Shaping an antibody interface against the sulfur carrier protein ThiS

The target, ThiS: MHITLNGEAREFPLQTTVVELLETLGYQGKRVAVERNGEIVPKSKHGDTLLDDGDQIEIVVAVGGG

The starting antibody Fv: VH: QVQLVESGGVVVQPGGSLRLSCAASGFTLSNEFTHWVRQAPGKGLEWVSLITVVLGKIHYSDSVKGRFTISRDNSKNSLYLQMNSLRTEDTALYYCAKTDPEILTFAALDAWGQGTLVTVSS VL: QSVLTQPPSASGTPGQRVTISCSGSSANSGRNFVNWYQHLPGTAPKLLIYSNDKRPSGVPDRFSGSKSGTSASLAISGLQSEDEADYYCAATDSNDNPVFGGGTKLTVL

Backbone model:
């Protein structure tokens, strides 16, 4: 599956969730804001939100996060 | 000095079982995509299985589904392949490999072990 | 049977440029990144190119990759005797399973 992450094309396995995306990128336990196709993904929905092919994802790390 | 070292390859009979091991050093195995890939004699490379970062979702090739099980032991920083109901076409050099998550695709295997030979023969 | 088709062999002389092709379909190399591996028998395979055209650290810039449509190409400029090896293209299929091309044996004459 292809996504655009912060303006860059990336491939992930099918059935990848937002929480798994964050874990893969090393953001476990860090405060981040996630937008999917221009809409905020609330933290409570990170585990329930599947990435779709062609998704445009923006991740912004809070100050002091790695 | 990323290193992957496979072991456990031996000669076994058809219908038998075998467990391969892959010891990782220089990185934390659960923070990477980790794979098994095999090469039958005189043939090319064939992907076998992967386990994903942290939560450990598992994917298998159709040729091994239901017979092989990938797993990892994070305390030993090791990846395993349990192979059951072995067939002669499973004869191959089995490689352990990984993908650094900073690479743009999970399917780019940036480090490989030397392989362990499995021979399935009567 | 491989869904990524490579010529079984290629050859060149030292200093020349050689290309190796990889033909796929819209379901694999057409929509998905193509990666390339160098494999010297008896050693571990080595990632040479990832994501169509990117080089890992430590891979010389005389190795380059490109993709157009469903076809990918590995180019080796300034060919050296140590480049004699097997070369594999790879991409994911429509199920996001990695698949490899059949491989190309490069001979340096």
């Amino acid at each position: 599956m292809h996504i655009t992450l912060n303006g860059e094309a990336r491939e992930f396995p099918l059935q990848t969730t937002v929480v798994e995306l964050l874990e893969t990128l090393g953001y476990q336990g860090k405060r981040v804001a996630v937008e999917r196709n221009g809409e905020i993904v609330p933290k409570s929905k990170h585990g329930d939100t599947l990435l779709d092919d062609g998704d445009q994802i923006e991740i912004v790390v809070a100050v002091g996060g790695g | 000095q990323v290193q992957l070292v496979e072991s456990g390859g031996v000669v076994v009979q058809p219908g038998g079982s075998l467990r391969l091991s892959c010891a990782a050093s220089g990185f934390t195995l659960s923070n990477e995509f980790t794979h098994w890939v095999r090469q039958a004699p005189g043939k090319g490379l064939e992907w076998v299985s992967l386990i994903t970062v942290v939560l450990g979702k598992i994917h298998y090739s159709d040729s091994v589904k239901g017979r092989f099980t990938i797993s990892r032991d994070n305390s030993k920083n090791s990846l395993y392949l349990q192979m059951n109901s072995l067939r002669t076409e499973d004869t191959a050099l089995y490689y352990c490999a990984k993908t650094d998550p900073e690479i743009l695709t999970f399917a780019a295997l940036d480090a490989w072990g030397q392989g362990t030979l499995v021979t399935v023969s009567s | 049977q491989s869904v990524l088709t490579q010529p079984p062999s290629a050859s060149g002389t030292p200093g020349q440029r050689v290309t190796i092709s990889c033909s796929g379909s819209s379901a694999n190399s057409g929509r998905n990144f193509v990666n390339w591996y160098q494999h010297l028998p008896g050693t571990a395979p080595k990632l040479l190119i990832y994501s169509n055209d990117k080089r890992p650290s430590g891979v010389p810039d005389r190795f380059s990759g490109s993709k157009s449509g469903t076809s990918a190409s590995l180019a080796i400029s300034g060919l050296q005797s140590e480049d004699e090896a097997d070369y594999y293209c790879a991409a994911t299929d429509s199920n996001d399973n990695p698949v490899f091309g059949g491989g190309t044996k490069l001979t340096v004459l």

The site on ThiS spans strand residues H2 and A9 to F12, loop residues including P13 to Q15 and D53, and a helix bearing V19, E20, E23 and T24. Numbering runs sequentially along each chain, not by an antibody scheme. Every structure and outcome here is a computed prediction, not a measurement. Each step mutates the running best, initially the starting design, and is compared with it.

Step 1 is N to D at heavy-chain position 31, in CDR-H1, where the asparagine has no lasting contact with ThiS. The variant ranks about the same and is not kept. The aspartate also makes no stable contact, so its charge probably has little to act on.

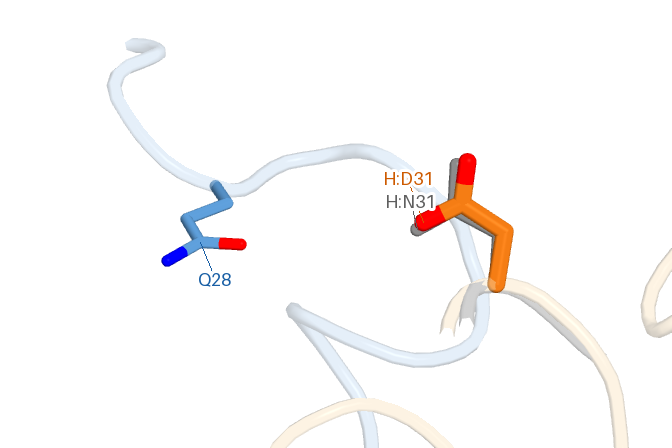
Heavy-chain N to D at position 31 with target Q28, the old side chain in gray, the new in orange and the target in blue. Each close-up shows one of several predicted models, with close polar atoms joined by dashes; the text counts only contacts that most of the models share.

Step 2 is D to L at light-chain position 96, in CDR-L3. The aspartate hydrogen bonds to the backbone of target M1 and L14 and rests against L14. This mutation is predicted to diminish binding sharply and is dropped. The variant cannot be placed reliably on the target, but a hydrophobic side chain may be a poor neighbor for those polar backbone groups.

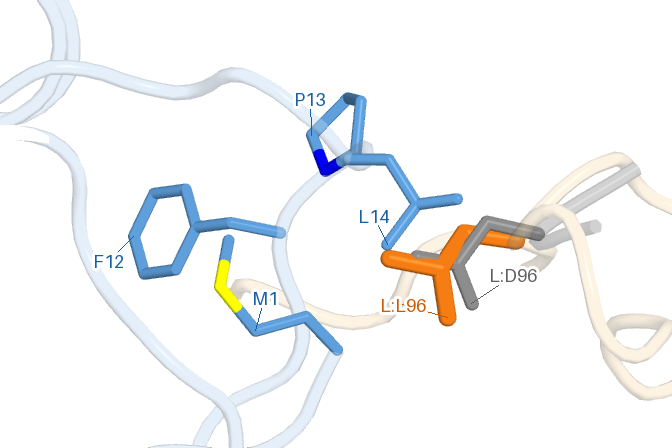
Light-chain D to L at position 96, laid onto the earlier pose, with target M1, F12, P13 and L14.

Step 3 changes N to S at light-chain position 32, a CDR-L1 residue lying against target H2. The ranking hardly moves, and the running best stands. Serine only grazes target H2 and E11, and light-chain R31 loses its salt bridge to target D53, while heavy-chain F33 gains contact with target F12. These changes may be minor or may offset one another.

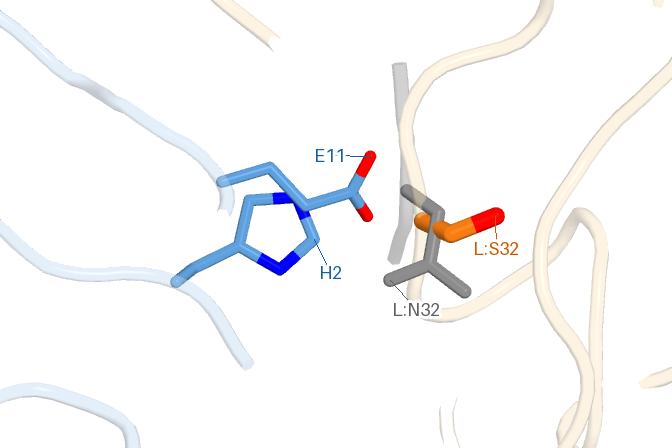
Light-chain N to S at position 32, with target H2 and E11.

Step 4 combines L to F at heavy-chain position 104 with D to V at light-chain position 96. The leucine, in CDR-H3, touches target E8 and R10 and shares a backbone hydrogen bond with E11; the aspartate bonds to target M1 and L14. The pair underperforms badly in silico and is discarded. No dependable pose emerges. Valine may repeat the hydrophobic mismatch suggested by step 2, though the two mutations cannot be separated.

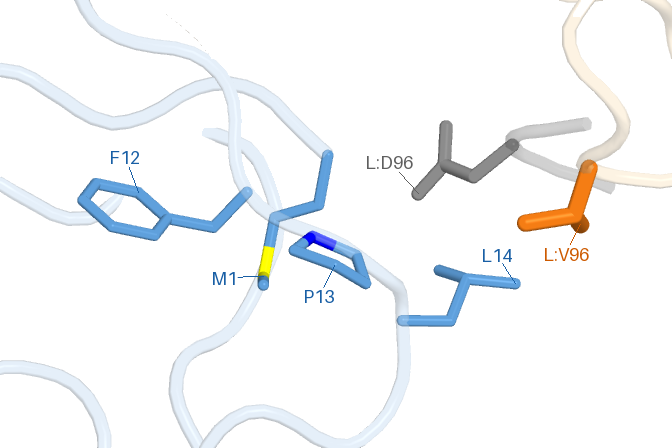
Light-chain D to V at position 96, laid onto the earlier pose, with target M1, F12, P13 and L14.

Step 5 pairs L to K at heavy-chain position 104, beside target E8 and R10, with F to L at light-chain position 33. That CDR-L1 phenylalanine lies along target A9, R10 and E11, and its backbone hydrogen bonds to E11. By the model, the variant is less likely to bind, so neither mutation stays. Its placement is uncertain. Repulsion between lysine and target R10, loss of the ring, or both could be responsible.

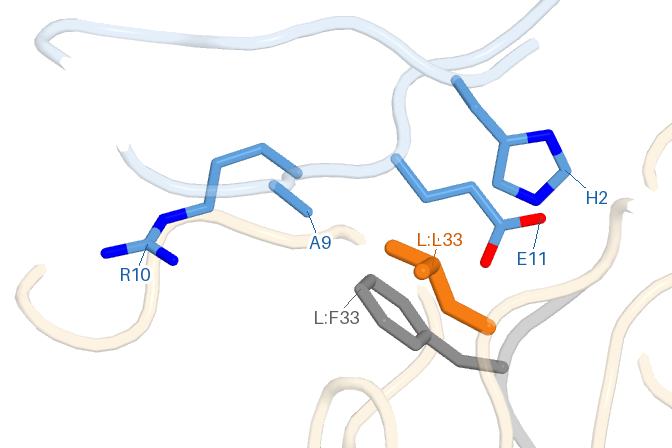
Light-chain F to L at position 33, with target H2, A9, R10 and E11.

Step 6 is F to L at heavy-chain position 106, in CDR-H3. This phenylalanine sits against target E11, F12 and P13 and pairs its backbone with that of E11. Leucine ranks worse and is set aside. There is no trustworthy pose to inspect, but a smaller, branched side chain probably fits this patch less well than a flat ring.

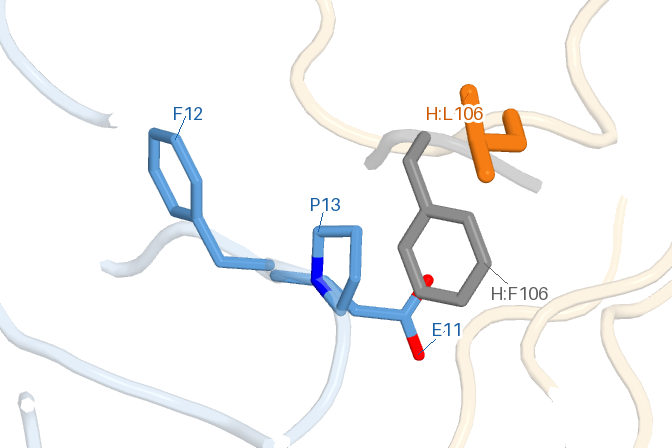
Heavy-chain F to L at position 106, with target E11, F12 and P13.

Step 7 makes F to V at light-chain position 33, replacing the ring that covers target A9 to E11. The variant underperforms in silico, and phenylalanine stays. The new contacts are uncertain; valine is plausibly too short to cover this stretch of strand.

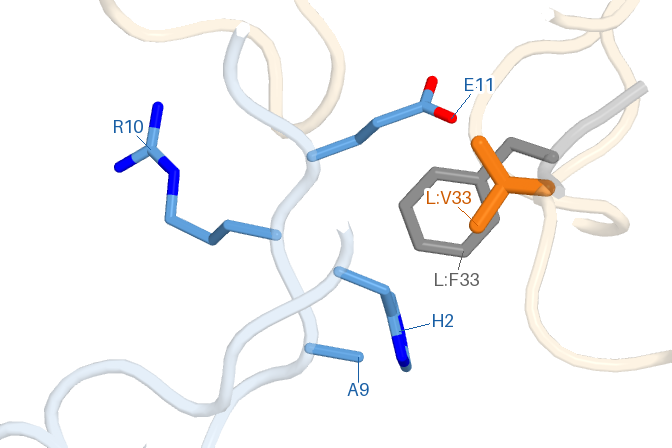
Light-chain F to V at position 33, with target H2, A9, R10 and E11.

Step 8 is S to E at light-chain position 94, a CDR-L3 residue that just brushes target L14. Predicted binding is essentially unchanged, and the mutation is not carried forward. Light-chain D96 picks up contact with target P13, but the glutamate finds no lasting partner, suggesting a peripheral position.

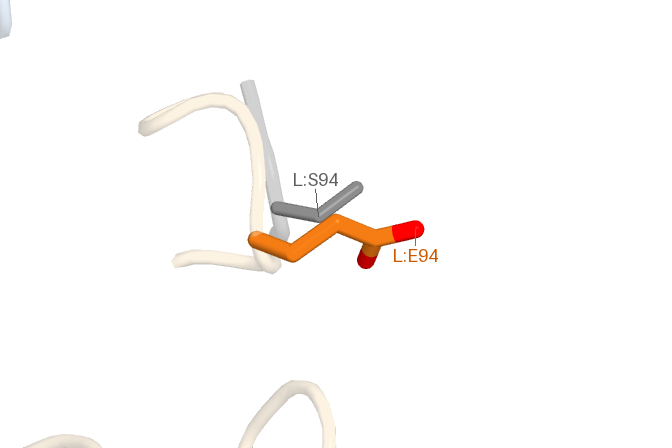
Light-chain S to E at position 94, with no target residue close enough to draw.

Step 9 makes L to D at heavy-chain position 104, replacing the leucine that touches target E8 and R10. This mutation is predicted to boost binding, and the variant becomes the running best. Aspartate keeps the R10 contact and the backbone bond to target E11 but leaves E8, while light-chain F33 loses contact with R10. A negative charge may suit the neighboring arginine better than a hydrophobic group does, although no salt bridge appears.

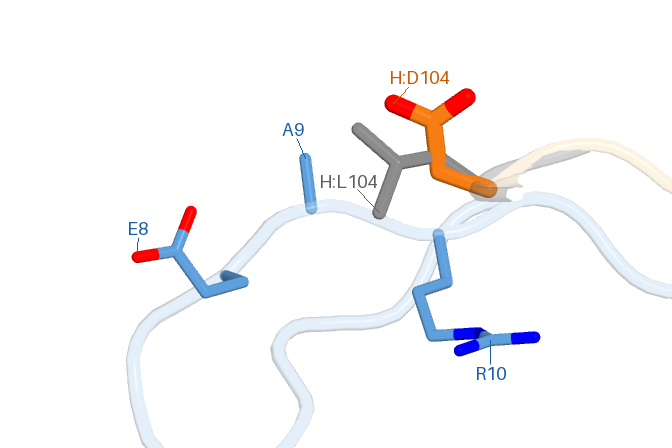
Heavy-chain L to D at position 104, with target E8, A9 and R10.

Step 10 combines D to E at heavy-chain position 104 with F to I at light-chain position 33. The aspartate contacts target R10 and E11, and the ring now covers A9 and E11. The combination ranks worse and is dropped. Glutamate keeps the backbone bond but loses R10, and isoleucine only skims E11. New contacts from light-chain R31 to target H2 and light-chain T92 to target E11 apparently do not compensate. Either mutation could carry the cost.

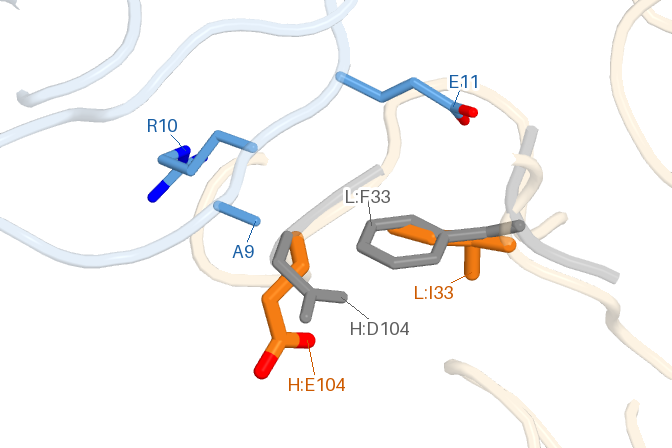
Heavy-chain D to E at position 104 and light-chain F to I at position 33, with target A9, R10 and E11.

Step 11 is F to W at heavy-chain position 106, where the ring meets target E11, F12 and P13. The model finds this variant less likely to bind, and it is not kept. Tryptophan touches the same residues, but heavy-chain H59 loses contact with target P13 as light-chain D96 gains it. Together with step 6, this suggests a space fitted to phenylalanine, where a larger ring disturbs its neighbors.

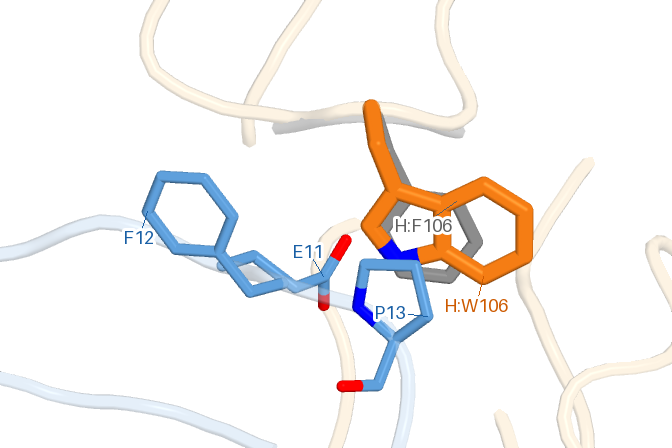
Heavy-chain F to W at position 106, with target E11, F12 and P13.

Step 12 pairs V to L at heavy-chain position 53, in CDR-H2, with D to G at light-chain position 96. The valine touches target T24; the aspartate touches target M1 and L14 and bonds to the M1 backbone. The pair far outperforms the running best in silico and replaces it. Leucine lies against target E23, the backbones of heavy-chain V54 and L55 now hydrogen bond to E23, and L55 reaches target V19. Heavy-chain V54 gives up its packing against E23, light-chain F33 loses its bond to target E11, and the glycine scarcely meets target L14.

CDR-H2 may be seated better on the helix. Glycine, unlike leucine or valine, also puts no hydrophobic bulk beside the target backbone. Neither mutation is tested alone, so the credit belongs to the pair.

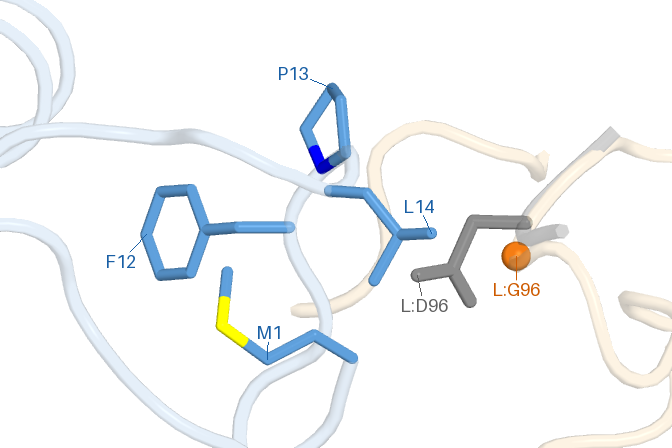
Light-chain D to G at position 96, with target M1, F12, P13 and L14.

Step 13 makes F to L at light-chain position 33 on its own. In the running best, this ring covers target A9, R10 and E11. The mutation is predicted to diminish binding and is discarded. Leucine makes only glancing contact with target H2 and E11, though heavy-chain K57 gains packing against target Q15. Every aliphatic replacement so far is consistent with the strand favoring a broad, flat ring.

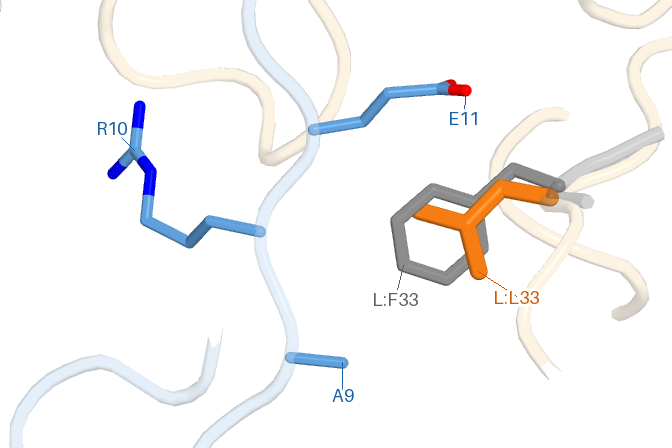
Light-chain F to L at position 33, with target A9, R10 and E11.

Step 14 is F to L at heavy-chain position 33, a CDR-H1 residue spanning target P13 and T24. The variant ranks far worse, so the ring stays. Leucine hardly reaches P13 and loses T24, which heavy-chain L53 now touches. The phenylalanine probably matters because it bridges the target's loop and helix.

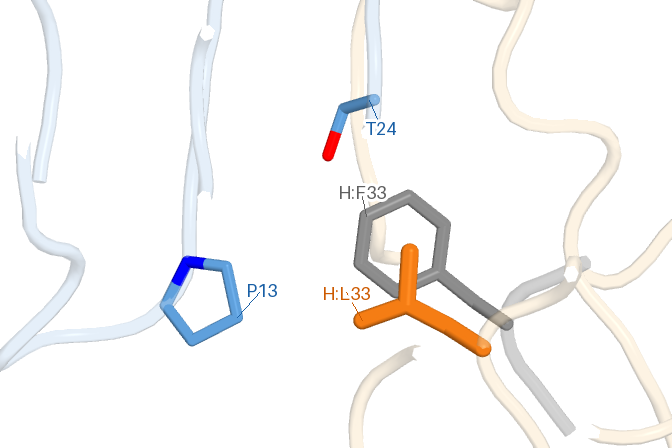
Heavy-chain F to L at position 33, with target P13 and T24.

Step 15 changes T to N at heavy-chain position 34, a CDR-H1 residue with no persistent target contact. The variant ranks better and becomes the running best. Asparagine has no such contact either, so the contacts do not explain the gain.

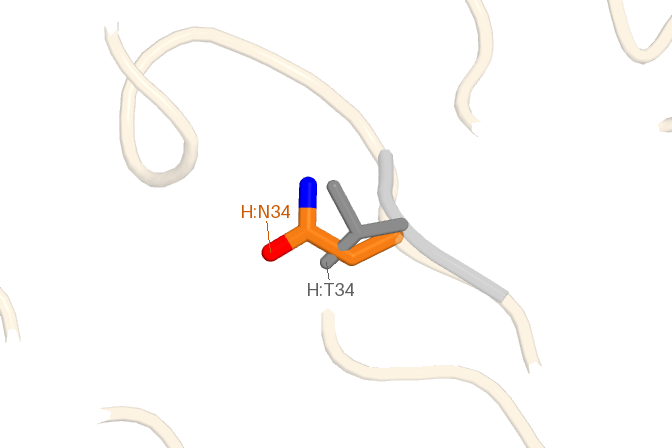
Heavy-chain T to N at position 34, with no target residue close enough to draw.

The overall best design carries heavy-chain T to N at position 34, V to L at position 53 and L to D at position 104, plus light-chain D to G at position 96. It ranks far better than the start, and its interface is predicted with confidence.

Its sequence: VH: QVQLVESGGVVVQPGGSLRLSCAASGFTLSNEFNHWVRQAPGKGLEWVSLITLVLGKIHYSDSVKGRFTISRDNSKNSLYLQMNSLRTEDTALYYCAKTDPEIDTFAALDAWGQGTLVTVSS VL: QSVLTQPPSASGTPGQRVTISCSGSSANSGRNFVNWYQHLPGTAPKLLIYSNDKRPSGVPDRFSGSKSGTSASLAISGLQSEDEADYYCAATDSNGNPVFGGGTKLTVL

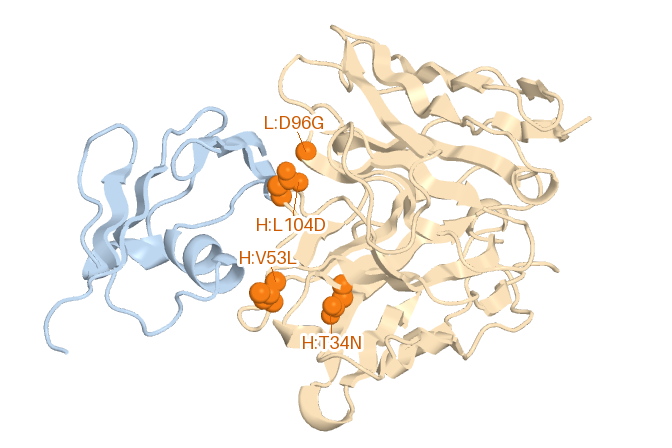
The final complex, with ThiS in pale blue, the antibody in pale orange and the mutated side chains as orange spheres.

Against ThiS, the predictions favor phenylalanine at heavy-chain position 33 across target P13 and T24, at heavy-chain position 106 over target E11 to P13, and at light-chain position 33 along target A9 to E11. CDR-H3 holds target R10 and E11 through hydrogen bonds, with aspartate the preferred residue tried at heavy-chain position 104. On the helix, heavy-chain L53 and L55 supply packing, while heavy-chain K57, never varied, forms a salt bridge with target E20. Heavy-chain L53 is favored together with light-chain G96, and heavy-chain N34 is favored without a direct contact. The predictions argue against aliphatic replacements for the three rings, tryptophan at heavy-chain position 106, and leucine, and perhaps valine, at light-chain position 96.